The binder covers a helical face of the ParE toxin from the parDE toxin-antitoxin system of Flavobacterium, along with the edge of a strand and the toxin's C-terminal stretch. It is a nanobody of 123 residues. Nothing here was measured in a lab: both the structures and the effect of each change are computed.

The target is: MKYEIIYLPLVYEDIKETNDFYNSRVKGLGKEFVASVKHEFKTILQNTLLFEIKYKNTRIAYTKRFPFGIHFEIQENTNRIVVKGVYHTSRNSEIWYER

The starting binder is: QVQLQESGGGLVQAGGSLRLSCAASERIIKYYPLGWFRQAPGREREFLAQIRQSGTRAYYAESVKDRTTISRDNAKNTVYLEMNNLNADDTGIYFCAAAPPSGFKKVEDVEYWGQGTQVTVSS

Backbone model:
Amino acid sequence: MKYEIIYLPLVYEDIKETNDFYNSRVKGLGKEFVASVKHEFKTILQNTLLFEIKYKNTRIAYTKRFPFGIHFEIQENTNRIVVKGVYHTSRNSEIWYER
Amino acid sequence: QVQLQESGGGLVQAGGSLRLSCAASERIIKYYPLGWFRQAPGREREFLAQIRQSGTRAYYAESVKDRTTISRDNAKNTVYLEMNNLNADDTGIYFCAAAPPSGFKKVEDVEYWGQGTQVTVSS
């Protein structure tokens, strides 16, 4: 059974803001960040149930080379993976609970 | 080189309001979440509010969220803090701050600080 991946609107801003920031520090680094995030989306799709719930039905998959986590929820009734945010692993973690 | 500069501090009557401005460099406005801390005499700096680069989301300390608004005008390279219903406990130095994504709440997350602007609330 395959899940369809859906992104909440603010996820696009999460990725863009971090991409632009990394590019401002090092040319091309934002592209590497985005590639790492895209790679982790594939890992989530292939191994969805290996990620334990961390809070409020939300699971976290961590990027390998960047200190960011993909926060997502599984909706079994619609076979969807809903990506809720892409956040720094430890900085300002209180925002995690607002989506 | 000055990256962040606050203005708008001064003497305010209890029950009144403050409106602070922070001029930020073009690079900081473009790439950084921005926010405000304050420091009362003899106390540690405390987080008040932050706002994302786009201005679409703002986050507030619980203690002030019902009377505080943060906003940004990226065309003017400026971030604003407005706080209403002031009391003596609001006296202190107010600092503009910038930190990398996903933003900040703690002092150690901050990359750039302004010089601070004094706000004094009188009875």

Numbering runs sequentially along each chain, without an antibody scheme. The target's helix presents acidic E13, D14, E17 and D20, followed by F21, S24 and R25. Alongside lie strand residues Y87 and H88, loop residues R91 and N92, and a tail bearing E94, I95, E98 and R99. The binder's CDR1 sits near F21, CDR2 faces the acidic residues, and CDR3 reaches from F21 to the R91 loop. All substitutions are in the binder, and each variant is built on the best design so far.

Problem. Take S54I/F104W. In CDR2, S54 hydrogen-bonds to the target's E13, while F104 in CDR3 only grazes N92. Is this variant predicted to bind less well than the starting design?

Solution. Yes, far less well. No reliable bound arrangement emerges, so there are no new contacts to inspect. Isoleucine cannot replace serine's hydrogen bond and tryptophan needs more room, but either could be responsible.

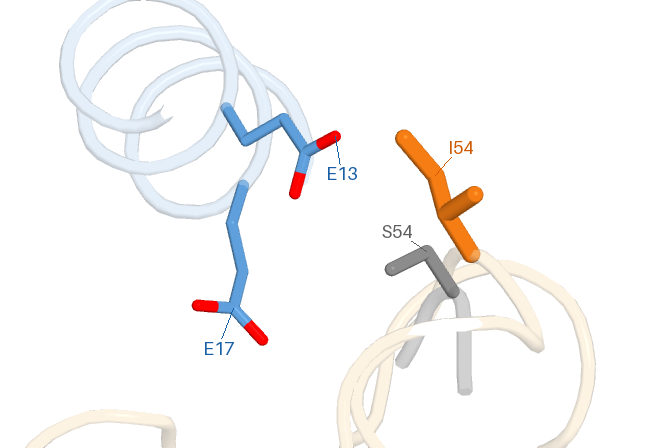
S54I near the target's E13 and E17, with the old side chain gray, the new one orange and target residues blue. Dashes in these pictures mark polar contacts in a single prediction; some don't hold up in repeat predictions, and the text doesn't count them.

Problem. Consider Y59L/P101F. Y59 in CDR2 rests on the target's I95 and E98. P101 in CDR3 lies against T18 and F21, its backbone bonded to R91. How should this variant rank against the starting design?

Solution. About level in predicted binding, so it is set aside. L59 moves to E94. F101 reaches among F21, Y22, F68, H88 and R91, but the binder's S102 loses its bond to the H88 backbone. Gains and losses may cancel.

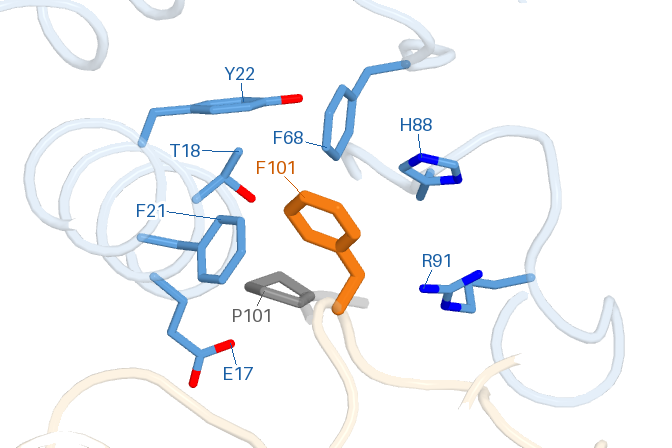
P101F with the target's F21, Y22, F68, H88 and R91.

Problem. In S102R/G103D, both positions belong to CDR3. S102 hydrogen-bonds to the target's H88 backbone, and G103 brushes R91 and N92. Would you keep this variant or drop it?

Solution. Drop it; predicted binding suffers greatly, and the complex cannot be modelled with confidence. Two larger, charged residues may not fit where the loop runs close to the target, though their separate effects are unknown.

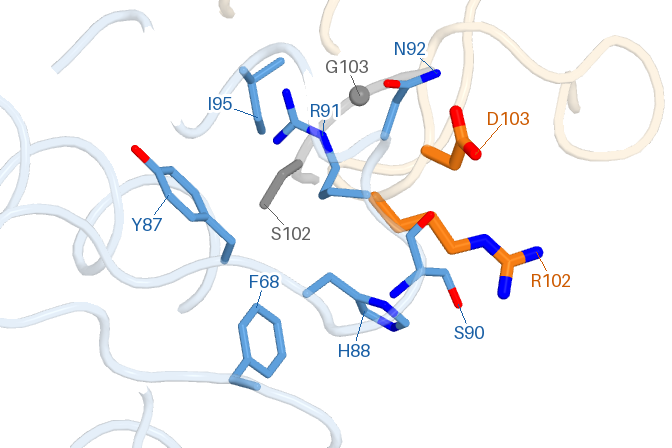
S102R/G103D beside the target's Y87, H88, R91 and N92.

Problem. Now take Q53R/A58T, both in CDR2. Q53 leans on the target's E17, and A58 has no lasting contact. Would one anticipate weaker binding than with the starting design?

Solution. No, comparable binding is expected, and the starting design stays. R53 forms a salt bridge with D20 and a backbone hydrogen bond to E17, while T58 stays off the target. The nearby positive charge of the target's K16 may offset the new attraction.

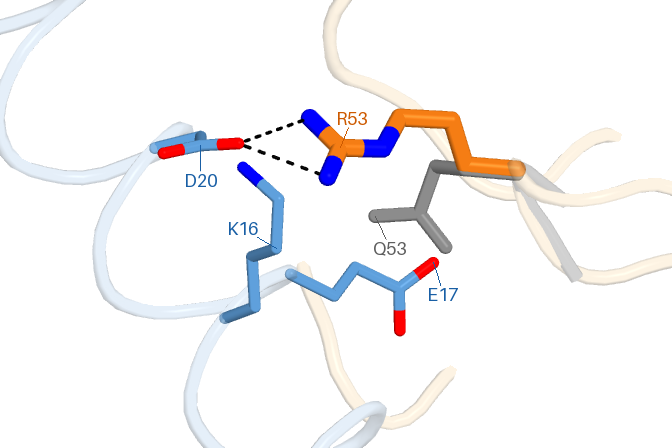
Q53R with the target's K16, E17 and D20.

Problem. R52M/S54N also alters CDR2. R52 forms salt bridges with the target's D14 and E17, though it lies near positively charged R99. S54 bonds to E13. Would this count as affinity maturation?

Solution. No, predicted affinity erodes sharply, and no convincing complex is found. Methionine is long but cannot pair with carboxylates, which is a plausible cause. The asparagine may contribute too.

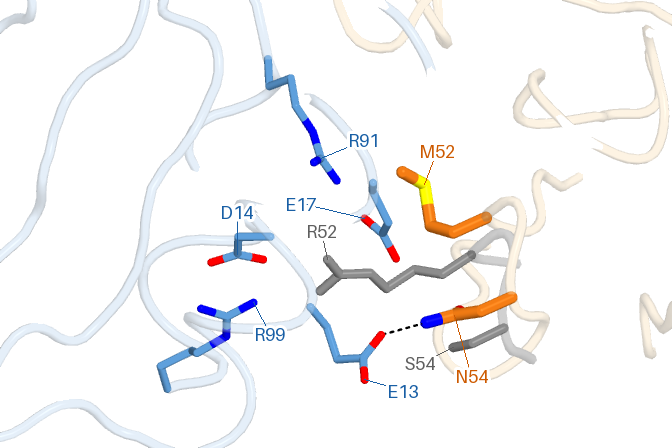
R52M/S54N near the target's E13, D14, E17 and R99.

Problem. R52D/D109V replaces the same arginine, the partner of the target's D14 and E17, together with CDR3's D109, which lies against R91. Does it weaken or strengthen the association?

Solution. It is predicted to weaken it greatly, again leaving the binder without a dependable placement. Aspartate would face acidic residues that probably repel it, and valine removes a negative charge beside R91.

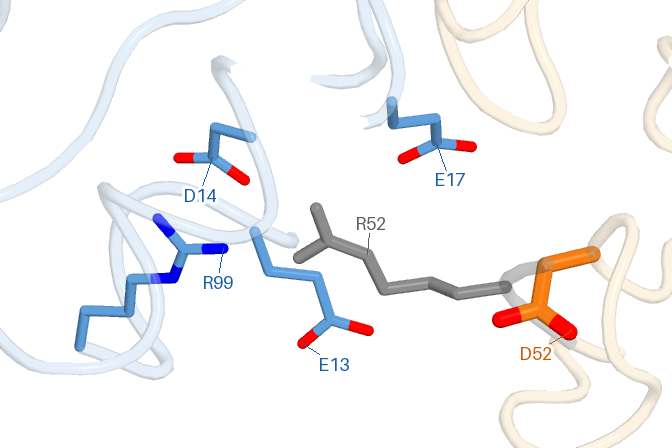
R52D with the target's E13, D14, E17 and R99.

Problem. In Q53P/P101F, the original glutamine touches the target's E17, and the original proline touches T18, F21 and R91. Is this variant predicted to bind less well than the starting design?

Solution. No, about as well, and it is not adopted. P53 still touches E17. F101 again reaches Y22, F68 and H88, and again the binder's S102 lets go of the H88 backbone. There appears to be room for a ring here, with no evident net benefit.

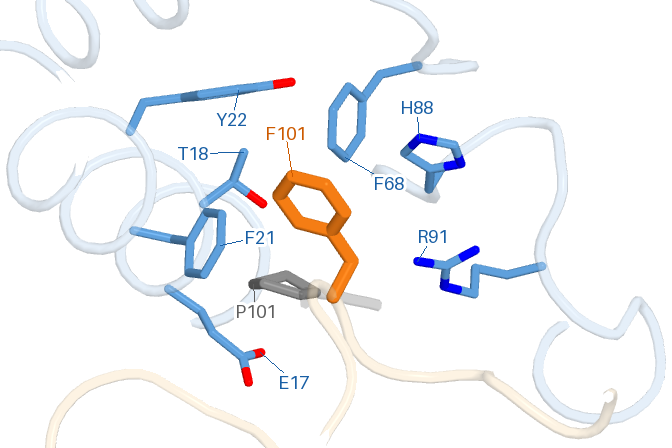
P101F among the target's T18, F21, Y22, F68, H88 and R91.

Problem. Consider Q53R/K105T. Q53 lies against the target's E17, and K105 in CDR3 forms a salt bridge with E94. Where should this variant rank against the starting design?

Solution. Above it in predicted binding, so Q53R/K105T becomes the best design so far. R53 again pairs with D20, and T105 settles against N92. Elsewhere, the binder's R52 gains a salt bridge to E98, and its R57 gains one to D14. Since Q53R brought no gain alongside A58T, the shorter residue at 105 may help CDR2 seat itself, but neither substitution is tested alone.

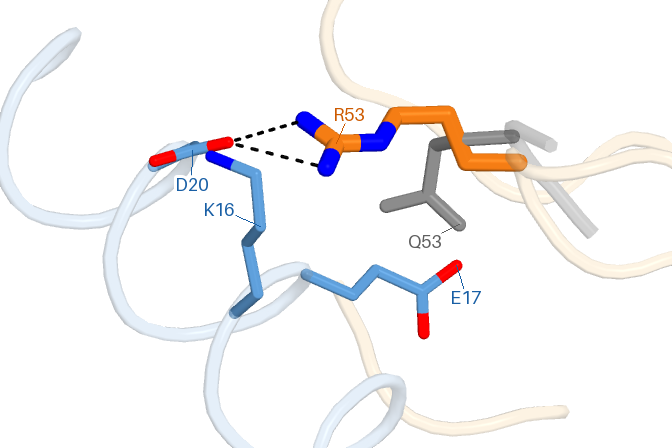
Q53R beside the target's K16, E17 and D20.

Problem. Take P33Y/K106T on this new background. P33 in CDR1 scarcely reaches the target's E17, and K106 in CDR3 rests on N92. Keep it or drop it?

Solution. Either way; predicted binding hardly shifts, so Q53R/K105T stays. Y33 hydrogen-bonds to E17, while T106 loses steady contact. The binder's R52 gains E13 but gives up E98, and R57 loses its bridge to D14. This looks like an exchange of comparable interactions.

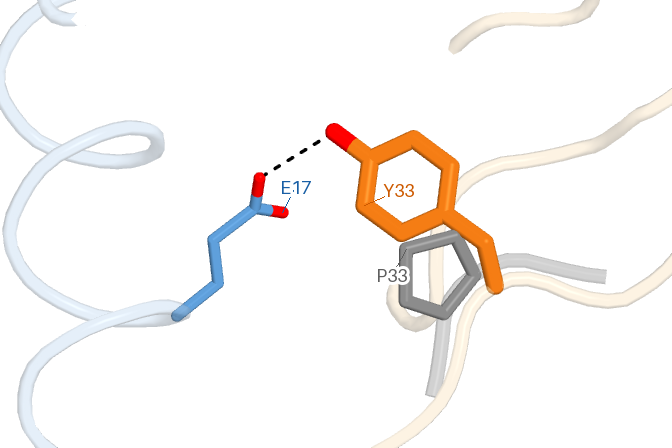
P33Y with the target's E17.

Problem. Y31H/Y32F changes neighbouring CDR1 tyrosines. Y31 spreads over the target's D20, F21 and S24. Y32 lies on F21 and now hydrogen-bonds to R25. Would one anticipate weaker binding than with the best design so far?

Solution. Yes, weaker binding is expected. H31 retains only S24, and F32 stays on F21 but lacks the hydroxyl for R25. The binder's R52 and R57 also lose their bridges to E98. A poorer grip on this end of the helix is a likely contributor.

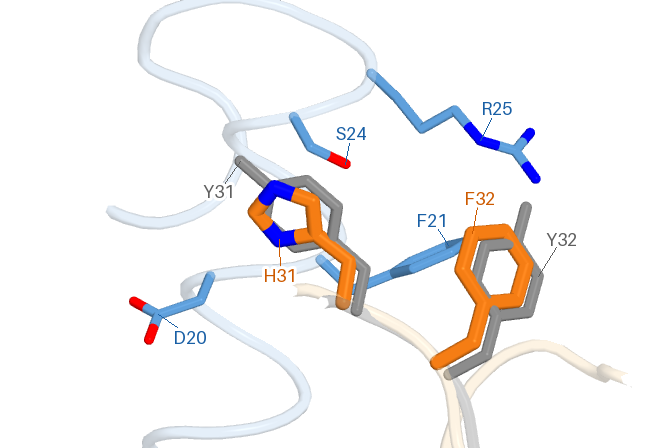
Y31H/Y32F with the target's D20, F21, S24 and R25.

Problem. Y31H/S102V replaces the tyrosine covering the target's D20, F21 and S24, and the serine that now touches Y87 and bonds to H88 and R91. Does this mature affinity?

Solution. No, predicted affinity falls. H31 again touches only S24. V102 sits against D14 and Y87 without serine's hydrogen bonds, and several CDR2 salt bridges disappear. Both Y31H variants decline, which casts suspicion on the smaller ring without isolating it.

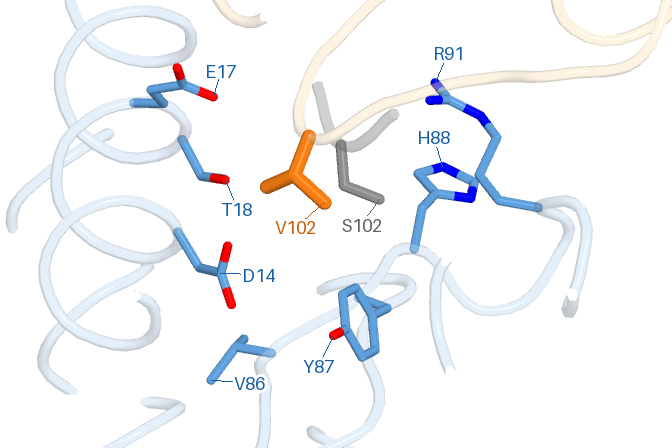
S102V near the target's D14, Y87, H88 and R91.

Problem. In Y32Q/S102N, the tyrosine being replaced contacts the target's F21 and R25, and the serine contacts Y87, H88 and R91. Is the association weakened or strengthened?

Solution. Neither, by prediction, and the best design so far stands. Q32 preserves both the F21 contact and the hydrogen bond to R25. N102 stays on Y87 and bonds to the V86 backbone instead. Polar replacements that can still hydrogen-bond seem acceptable at these positions.

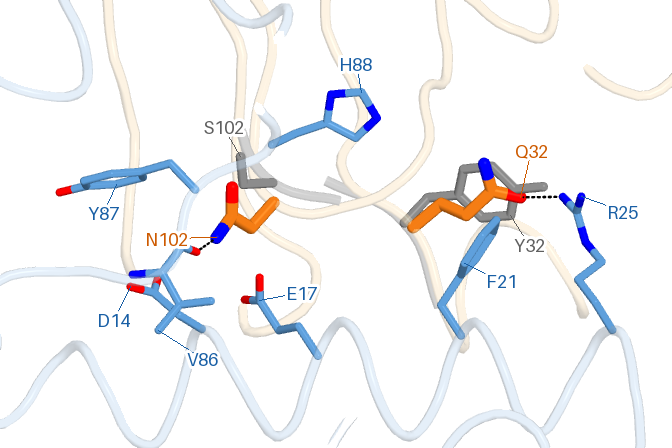
Y32Q/S102N with the target's F21, R25, V86, Y87 and H88.

Problem. Consider Y31Q/Y59T. Y31 covers the target's D20, F21 and S24, and Y59 now rests on E94. Is this variant predicted to bind less well than the best design so far?

Solution. Yes, much less well. Q31 hydrogen-bonds to S24 but leaves D20 and F21. T59 touches E94 and I95 and bonds to E98. Since position 59 stays engaged, losing the broad ring at 31 is the likelier cause, although threonine cannot be cleared.

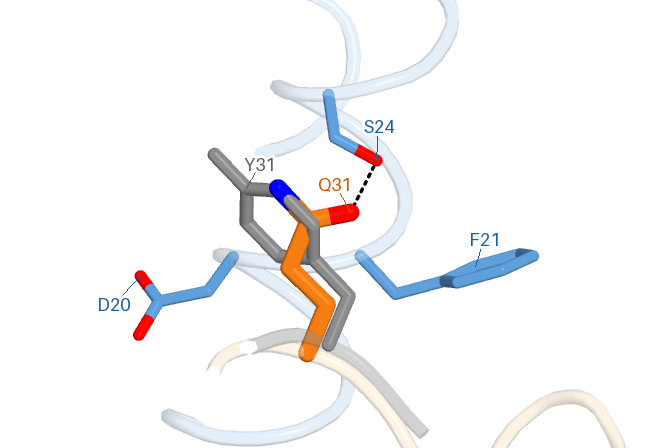
Y31Q with the target's D20, F21 and S24.

Problem. Take R53P/P101F. R53 engages the target's E17 and D20, and P101 lies on E17, T18 and F21. How should this variant rank against the best design so far?

Solution. Below it in predicted binding. P53 only leans on E17, with no salt bridge or backbone hydrogen bond. F101 finds its aromatic neighbours again, but the binder's Y31 slips off F21. The same residues were neutral on the starting background, so giving up arginine may explain the difference.

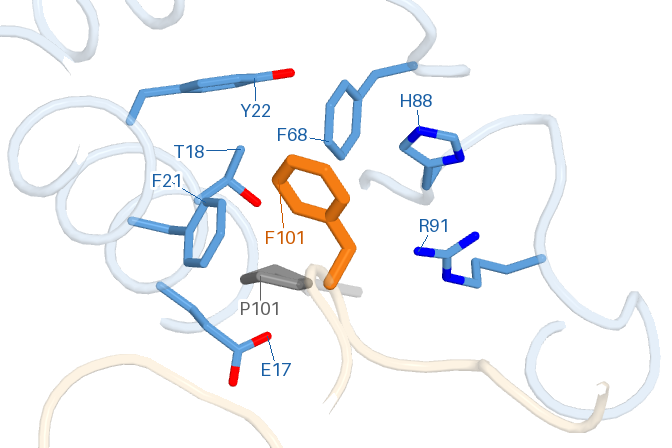
P101F near the target's F21, Y22, F68, H88 and R91.

Problem. Q50D/R52Q changes CDR2. Q50 lies at the fringe of the target's I95 and E98, and R52 bridges D14, E17 and E98. Would you keep it or drop it?

Solution. Drop it; predicted binding falls a long way. D50 gains a salt bridge to R91, but Q52 merely touches E17, and the binder's Y31 leaves D20 and F21. Every variant lacking R52 has fallen sharply, suggesting that this acidic cluster needs its positive partner.

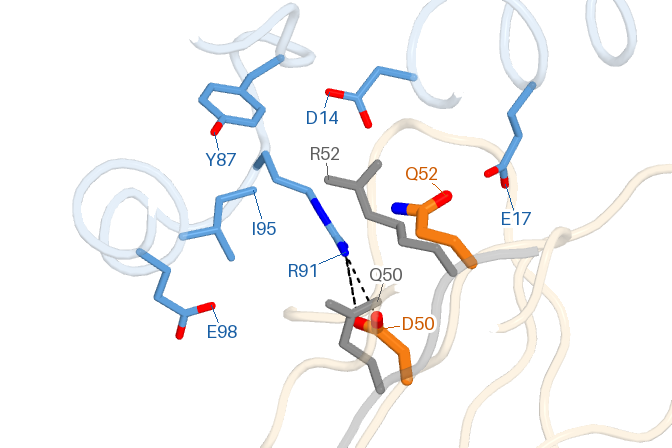
Q50D/R52Q with the target's D14, E17, R91 and E98.

Problem. In T56R/E108S, CDR2's T56 hydrogen-bonds to the target's E13, and CDR3's E108 has no stable contact. Would one anticipate weaker binding than with the best design so far?

Solution. No, better binding is expected, and both substitutions are carried forward. R56 forms a salt bridge with E13 and lies along L10, while the binder's P33, R52 and S54 gain packing on the helix. Arginine plausibly suits this mixed acidic and nonpolar spot. S108 stays off the target, though removing a negative charge could also help.

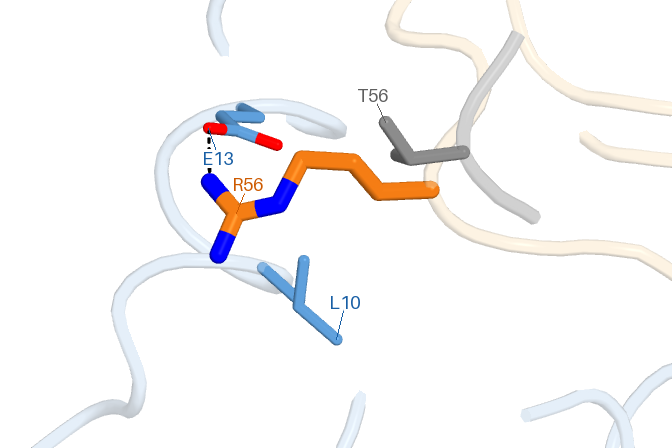
T56R with the target's L10 and E13.

Problem. Consider R53K/S54I on that background. R53 lies along the target's E17 and D20, bonding to both, and S54 sits against E13 and hydrogen-bonds to it. Would this count as affinity maturation?

Solution. No, predicted affinity drops steeply. K53 keeps the D20 salt bridge and the backbone bond to E17 but loses arginine's packing. I54 presses against E13, K16 and E17 without a hydrogen bond. Both S54I variants fall sharply, suggesting that a nonpolar branch suits these charged neighbours poorly.

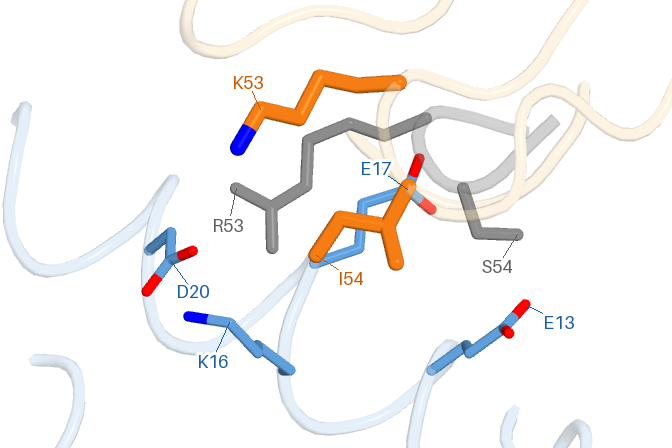
R53K/S54I with the target's E13, K16, E17 and D20.

The best design overall carries Q53R/T56R/K105T/E108S. It is predicted to bind far better than the starting design, with a confidently modelled interface.

Its sequence is: QVQLQESGGGLVQAGGSLRLSCAASERIIKYYPLGWFRQAPGREREFLAQIRRSGRRAYYAESVKDRTTISRDNAKNTVYLEMNNLNADDTGIYFCAAAPPSGFTKVSDVEYWGQGTQVTVSS

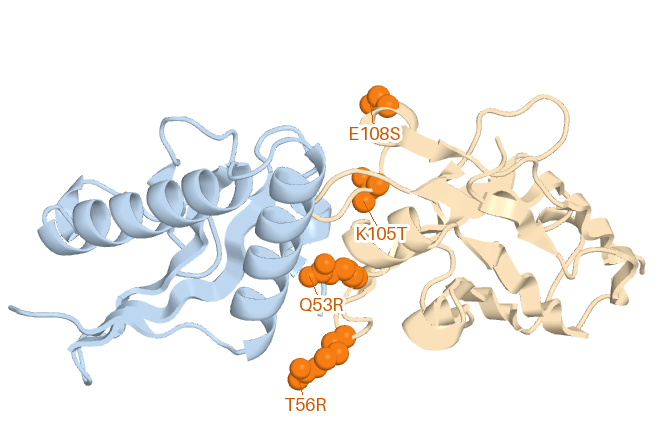
The final complex, with the target pale blue, the binder pale orange and side chains that differ from the start as orange spheres.

What does this target want from a binder? Because the substitutions came in pairs, preferences at single positions remain inferences. The predictions favor an arginine-rich CDR2 over the target's acidic surface: R52 against D14, E17 and E98, R53 against D20, R56 against E13 and L10, and R57 against D14 and E98. Among them, they favor a small hydrogen-bonding serine at 54.

In CDR1, they favor tyrosine at 31 covering the target's D20, F21 and S24, and a residue at 32 that can touch F21 and bond to R25. In CDR3, proline suffices at 101, serine or asparagine fits at 102, and glycine remains at 103. The binder's acidic D109 and E111 meet the target's R91 and R25, and threonine at 105 belongs to the favored combination.

The predictions argue against removing the charge at 52, shrinking the ring at 31, putting isoleucine at 54, or crowding 102 and 103 with charged side chains. Extra contacts, such as those of phenylalanine at 101, bring no predicted gain in the combinations tried.